The target is tRNA-intron lyase from Entamoeba.

Target sequence: MSDGDEFITIHNPIYIYQKYGIGKSLFKQKGIDKDEPISIITKIEYVYLNELNEINKEDYRTIVLNEKEKMKYQLYCELKKKGLFIKDGFKYGCDFVVYKNHPQYCHSSYGVILMNIHQSLINNELIGLCRLLHNVKKHLLLCNYDNSFITMKEINWVSMENK

Starting nanobody binder, numbered sequentially: EVQLVESGGGVVQPGGSLRLSCAASGFTSTDNDMYWYRQAAGIERELIASIDDDGDAKYVDSVKGRFTISRDNSENTMYLQMNSLRAEDTGLYYCARDRDSYDSPDPFAQYWGQGTLVTVSS

Computed backbone of the complex, before any changes:
Amino acid sequence: MSDGDEFITIHNPIYIYQKYGIGKSLFKQKGIDKDEPISIITKIEYVYLNELNEINKEDYRTIVLNEKEKMKYQLYCELKKKGLFIKDGFKYGCDFVVYKNHPQYCHSSYGVILMNIHQSLINNELIGLCRLLHNVKKHLLLCNYDNSFITMKEINWVSMENK
Amino acid sequence: EVQLVESGGGVVQPGGSLRLSCAASGFTSTDNDMYWYRQAAGIERELIASIDDDGDAKYVDSVKGRFTISRDNSENTMYLQMNSLRAEDTGLYYCARDRDSYDSPDPFAQYWGQGTLVTVSS
């Protein structure tokens, strides 16, 4: 059994993607010969959908979140409460990327880091990440969970002021 | 002071064309996405098109092939060319833009215009 980084397969991806922006916009995976479309989602996304009773019985599985994943899930839920759409941010060095509208119709605006789950994030690493995100037209949000609420701080790359 | 002002709305017959403009002022950069939304009577606003600062456009299926979004960053103006208009395109059209940094404590805030009315009737 793999660790908590495994992706999860679910059915009914058209409805799930249209409503939540979860999964890929293309609903058919190569090598799938059945008429039933599938999608691949993260553990965080699975837990979110399962708590909303959106997981079909055939897709049920036991998912256990470790302490870091639970904190990441809490941030995910807070962002969803704001009406946002969220994708995994791994390829940008972030925990999430956030869209203000459905991902099919807009680009993501922010890379999001939950500071609580990153042990030694130093200033040089933050500067590098901010530059990376700026090059792809994203801003960096640093989030910190303290007791029952999350604070957010936007960090922007200001290249003109660094002359 | 930040301001978005739409223009170009009007009354047109089905199959006709209109071009909407959105003039933006008071922003310190041009590197944020811009959007067109529309709102028919009794319905929530819906996104119809978006464009980034490089001119990369995305459309909802109902307008794809008929509408073209574009922007002129030197004039800080966005456009929506609407062709082959249909009765269901009737509504109030809004432009929107993401905030500049530090314009609002809410990092997800957007600015909106007042809207311009498009009526497609035979």

All structures here are predictions, and every outcome was computed from them rather than measured.

## Trial 1: D52R

The change D52R replaced an acidic residue in the binder's CDR2 with a long, basic one. The starting design could not be placed reliably on the target, so Asp52 had no assignable contacts.

The predicted effect was positive, and the variant became the running best. Arg52 lay against target His107 and Lys137. Since arginine and lysine are both positively charged, the benefit probably came from reach and packing.

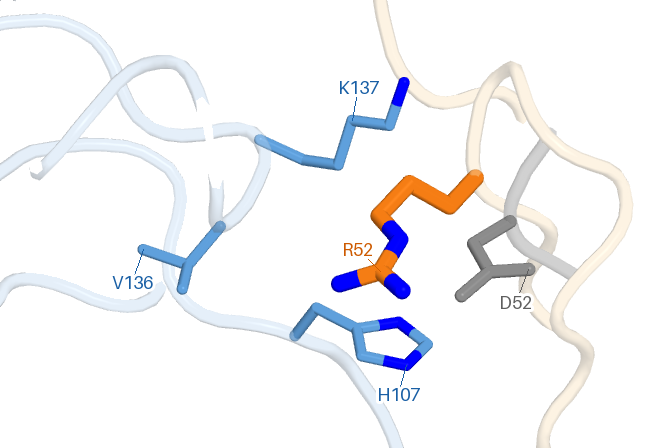
D52R near target His107, Val136 and Lys137, with the old side chain gray, the new one orange and the target's residues blue. Throughout, dashed lines are the polar contacts of just the one model drawn; the text goes by what most predictions agree on, which may be fewer bonds.

## Trial 2: D33I, Y35N, K58F

In CDR1, binder Asp33 had grazed target His107 and Ser109, while binder Tyr35 had brushed target Lys100, Asn101, Cys106 and Ser109. Lys58 in CDR2 had rested on target Tyr105, Cys106 and His107.

Changing all three was predicted to be very harmful, and the running best stood. The variant had no dependable placement, leaving no contacts to show which change was responsible.

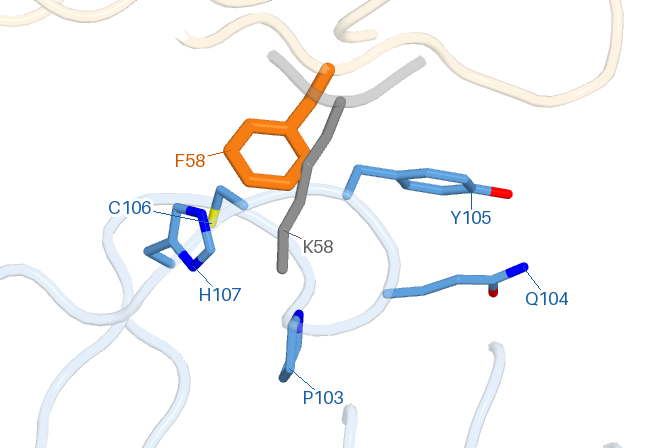
K58F beside target residues Pro103 through His107.

## Trial 3: D33N

D33N removed the charge of binder Asp33, at the fringe of target His107 and Ser109, while keeping its size.

This change was predicted to be helpful and was carried forward. Asn33 made the same faint contacts, but binder Arg52 gained a hydrogen bond to target His107. Removing a nearby negative charge may have freed the arginine to engage the target.

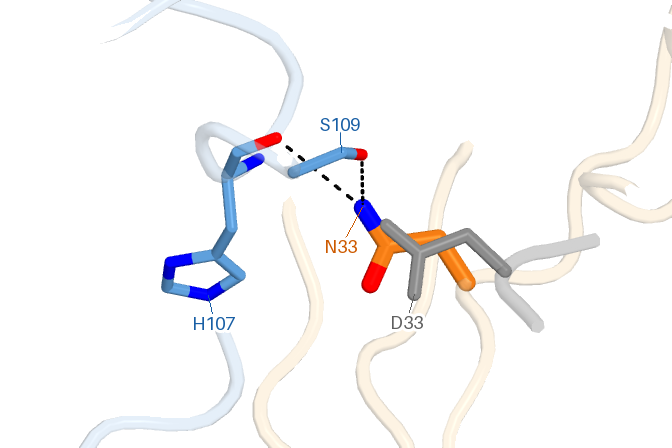
D33N with target His107 and Ser109.

## Trial 4: R52S, S101Q

Binder Arg52 had been hydrogen-bonded to target His107 and packed against both it and Lys137. In CDR3, Ser101 had formed a hydrogen bond with target Asn156.

Together, R52S and S101Q had a strongly negative predicted effect, and neither was kept. No reliable complex emerged. Losing the arginine's reach was a plausible cause, though the glutamine may also have contributed.

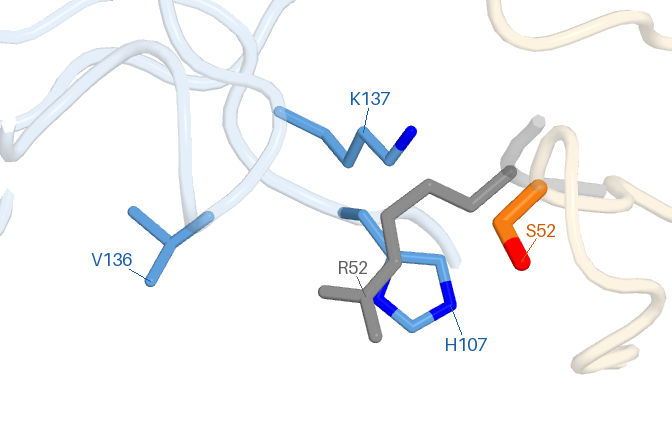
R52S with target His107, Val136 and Lys137.

## Trial 5: Q110T

Q110T put a shorter polar side chain in CDR3, where Gln110 had leaned on target Lys100.

With a positive predicted effect, it joined the running best. Thr110 formed a hydrogen bond to target Lys100, as did the backbone of binder Ala109, and binder Asp54 gained contact with target Lys137. The compact threonine may have let the loop settle closer to the target.

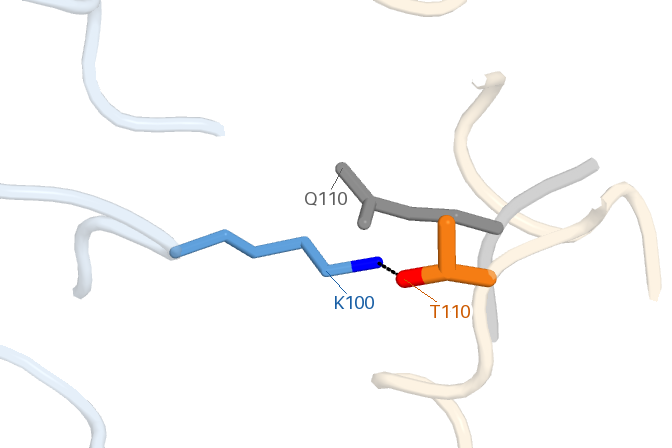
Q110T beside target Lys100.

## Trial 6: S50W, D56S, K58W

These changes all fell in the binder's CDR2. Ser50 had hydrogen-bonded to the backbone of target Tyr105 and touched target Cys106, Asp56 had hydrogen-bonded to target His107, and Lys58 had lain across all three target residues.

The combination was predicted to be severely harmful and was dropped. The binder could no longer be positioned with confidence. Two tryptophans may have crowded the same short stretch of target, although the removal of Asp56 could also have mattered.

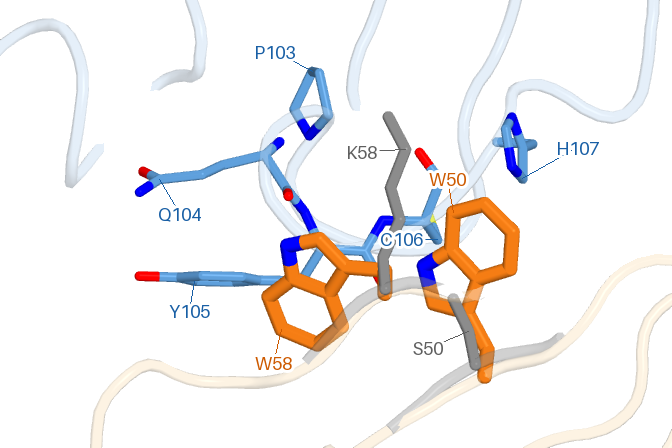
K58W and S50W, laid onto the earlier design's pose, with target Pro103 through His107.

## Trial 7: R52S, K58F, D98N

Binder Arg52 had contacted target His107 and Lys137, and binder Lys58 had covered target Tyr105 through His107. In CDR3, Asp98 had made a salt bridge with target Lys100 and a hydrogen bond to target Ser109.

The predicted effect was strongly negative, so the running best was unchanged. Phe58 kept the lysine's packing partners, but Ser52 only grazed target His107, and Asn98 touched target Lys100 with neither of the aspartate's polar links. Binder Asn33 lost a hydrogen bond to target Ser109, binder Ser50 lost its packing against target Cys106, and binder Pro107 shifted its packing from target Met152 to Tyr110. The contacts suggested that positions 52 and 98 mattered most, without isolating either.

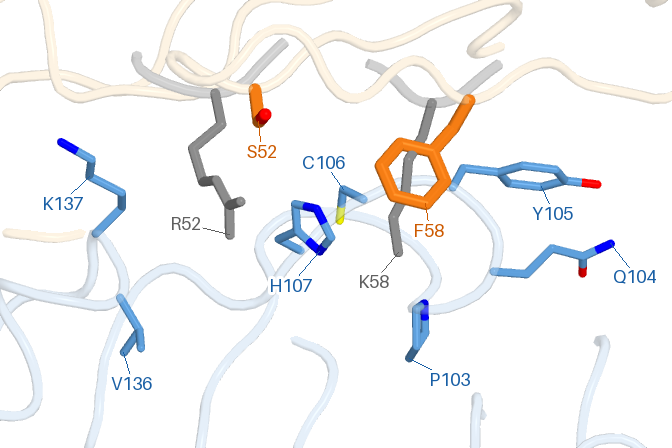
K58F and R52S with target Pro103 through His107, Val136 and Lys137.

## Trial 8: R52D

R52D restored the starting aspartate where binder Arg52 had lain against target His107 and Lys137.

The reversal was predicted to be harmful, and arginine stayed. Asp52 still met target His107 but no longer packed against Lys137, which fitted a need for length. Hydrogen bonds appeared from binder Asn32, the Asp56 backbone and Ser101 to target His139, His107 and Glu154, respectively, yet did not compensate.

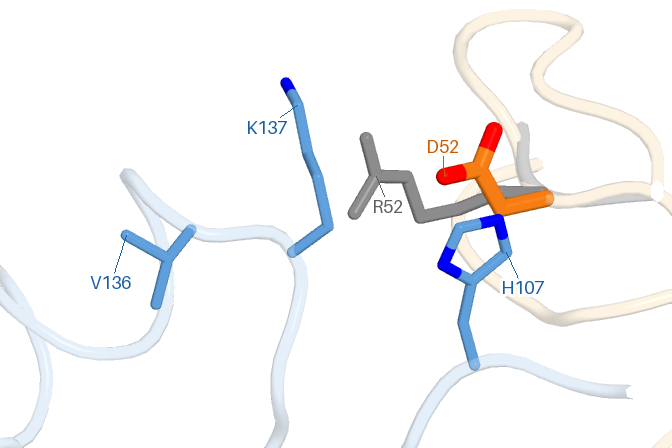
R52D with target His107, Val136 and Lys137.

## Trial 9: D53S, K58L

In the binder's CDR2, Asp53 had made only glancing contact with target Lys137, while Lys58 had stretched along target Tyr105, Cys106 and His107.

D53S and K58L together were predicted to be helpful, and both entered the running best. The new residues kept the same partners, so the contacts did not explain the gain. Leucine may have suited the target's rings and cysteine by packing without burying a charge, but its share could not be separated from the serine's.

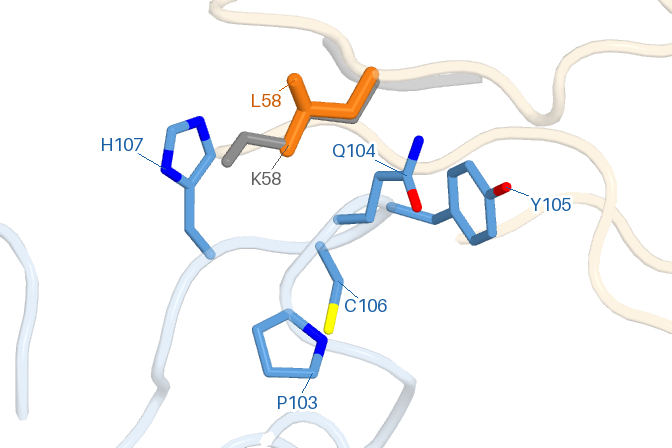
K58L beside target Pro103 through His107.

## Trial 10: D56L, F108Y, T110W

Binder Asp56 and Thr110 had hydrogen-bonded to target His107 and Lys100, respectively. Phe108 in CDR3 had nestled among target Leu79, Lys82, Leu84, Tyr110, Leu141 and Met152, with its backbone hydrogen-bonded to target Lys100.

A large negative effect was predicted, and the set was discarded. No trustworthy binding arrangement remained. Possible causes included lost hydrogen bonds, the bulk of tryptophan, and a hydroxyl pushed into a mostly hydrophobic patch.

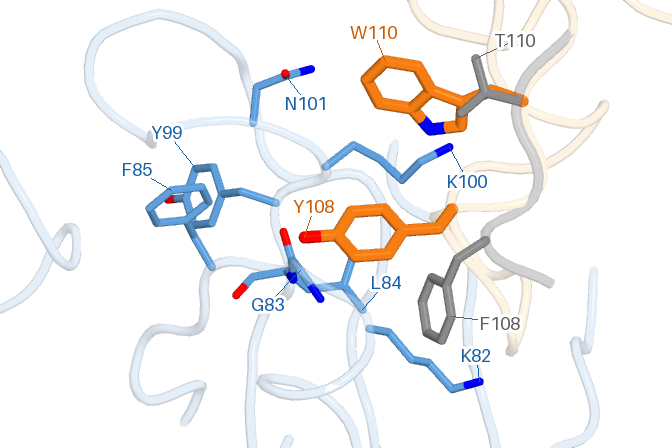
F108Y and T110W, laid onto the earlier design's pose, with target Lys82 through Phe85 and Tyr99 through Asn101.

## Trial 11: R52D

R52D was tried again, now in a binder carrying Ser53 and Leu58. Arg52 had still been touching target His107 and Lys137.

Its predicted effect was negative here too, and the running best kept arginine. Asp52 packed only against target His107, and binder Asp56 hydrogen-bonded to that histidine through its backbone instead of its side chain. The repeat supported the inference that reaching target Lys137 mattered.

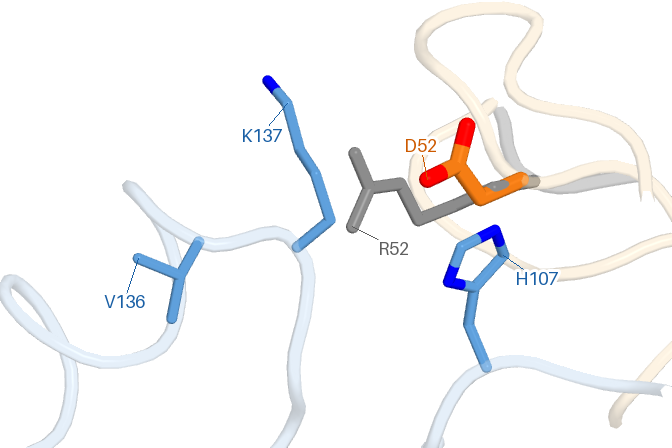
R52D beside target His107, Val136 and Lys137.

## Trial 12: R52S, L58N, P107E

Binder Arg52 had spanned target His107 and Lys137, and binder Leu58 had sat on target Tyr105 through His107. Pro107 in CDR3 had pressed against target Leu141 and Met152, with a backbone hydrogen bond to target Tyr110.

These changes were predicted to be highly harmful as a group, and none was retained. The binder's position became uncertain. Each change put a polar or charged group in place of a packing side chain, so any might have contributed.

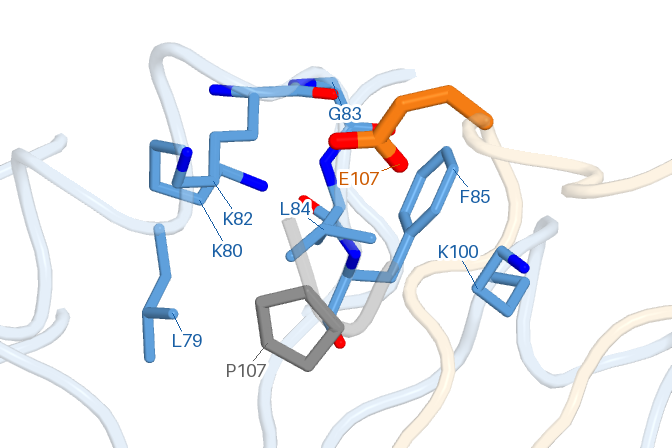
P107E, laid onto the earlier design's pose, with target residues including Leu79, Lys82, Leu84 and Lys100.

## Trial 13: Y59E, S101R, F108I

Binder Tyr59 in CDR2 and Ser101 in CDR3 had just brushed target Tyr105 and Glu154, respectively. Binder Phe108 had occupied the hydrophobic patch around target Leu84, Leu141 and Met152.

The predicted effect was positive, and all three changes were carried forward. Glu59 and Arg101 remained peripheral. Ile108 lost contact with target Leu79 but kept the rest of the patch and the backbone hydrogen bond to target Lys100. Binder Asp31 and Tyr35 gained packing against target His139 and Lys100, respectively, and binder Asn33 hydrogen-bonded to the backbone of target Ser108. The smaller isoleucine may have allowed closer seating, but no single change could be credited.

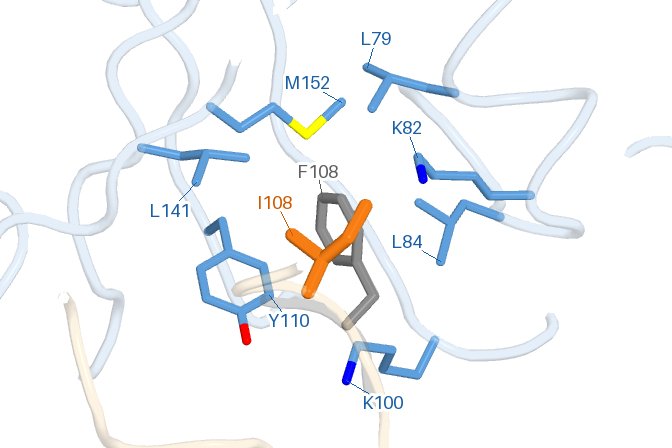
F108I among target Leu79, Lys82, Leu84, Lys100, Tyr110, Leu141 and Met152.

## Trial 14: D98T

D98T placed a neutral, branched residue where binder Asp98 had formed a salt bridge with target Lys100 and a hydrogen bond to target Ser109.

This single change was predicted to be very harmful and was not kept. Thr98 still touched the lysine but made neither polar link. The hydrogen bonds from binder Asn33 to target Ser108 and from binder Ala109 to target Lys100 also disappeared. Consistent with the variant containing D98N, this suggested that the carboxylate anchored a wider polar network.

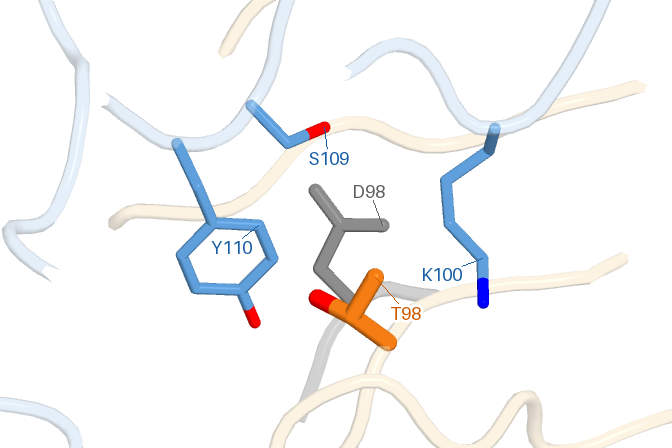
D98T with target Lys100, Ser109 and Tyr110.

## Trial 15: L58D

L58D introduced a short, acidic side chain where binder Leu58 had rested on target Tyr105, Cys106 and His107.

The predicted effect was sharply negative, and leucine remained. The variant had no credible placement on the target. Lysine and leucine both offered a stretch of hydrocarbon for packing, whereas aspartate probably brought a charge against that surface with little to offset the cost.

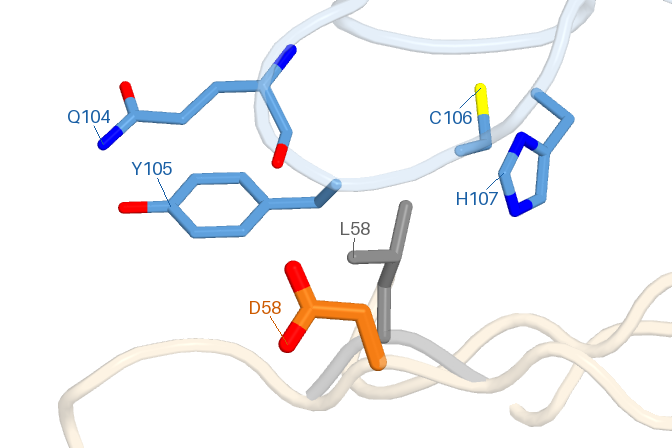
L58D, laid onto the earlier design's pose, with target Gln104 through His107.

## The resulting design

The overall best was the design from trial 13, carrying D33N, D52R, D53S, K58L, Y59E, S101R, F108I and Q110T. Relative to the start, their combined predicted effect was strongly positive, and the interface was modelled with confidence.

Final sequence: EVQLVESGGGVVQPGGSLRLSCAASGFTSTDNNMYWYRQAAGIERELIASIRSDGDALEVDSVKGRFTISRDNSENTMYLQMNSLRAEDTGLYYCARDRDRYDSPDPIATYWGQGTLVTVSS

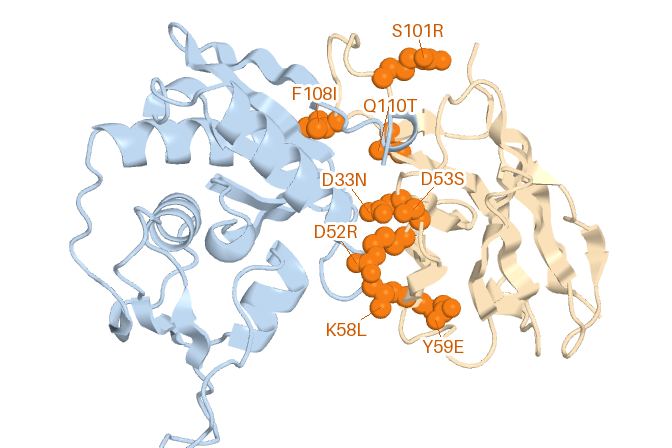
The whole final complex, with the target pale blue, the binder pale orange and side chains that differ from the start as orange spheres.

## What the predictions favored

Around target Lys100 and Ser109, the predictions favored a polar network. Binder position 98 called for the negative charge of aspartate, supported by neutral hydrogen-bonding residues: asparagine at 33 and threonine at 110. Each preference was backed by a single change.

Along target Tyr105 through His107, they favored aliphatic packing from binder Leu58, with a long arginine at binder position 52 reaching from target His107 to Lys137. Binder Ser50 added a hydrogen bond to the target's backbone, and the binder's framework residues Leu47, Val60 and Asp61, never varied, also met target Tyr105.

The target's hydrophobic patch around Leu141 and Met152 was covered by binder Pro107 and a nonpolar residue at 108, either isoleucine or phenylalanine. At its edge, binder Asp106 paired with target Lys82.

The clearest things to avoid in the binder were aspartate at 52 or 58 and loss of the charge at 98. Serine at 52, tryptophan at 50, 58 or 110, and more polar residues at 107 or 108 were also suspect, though they were predicted to be harmful only in combinations and were never tried alone.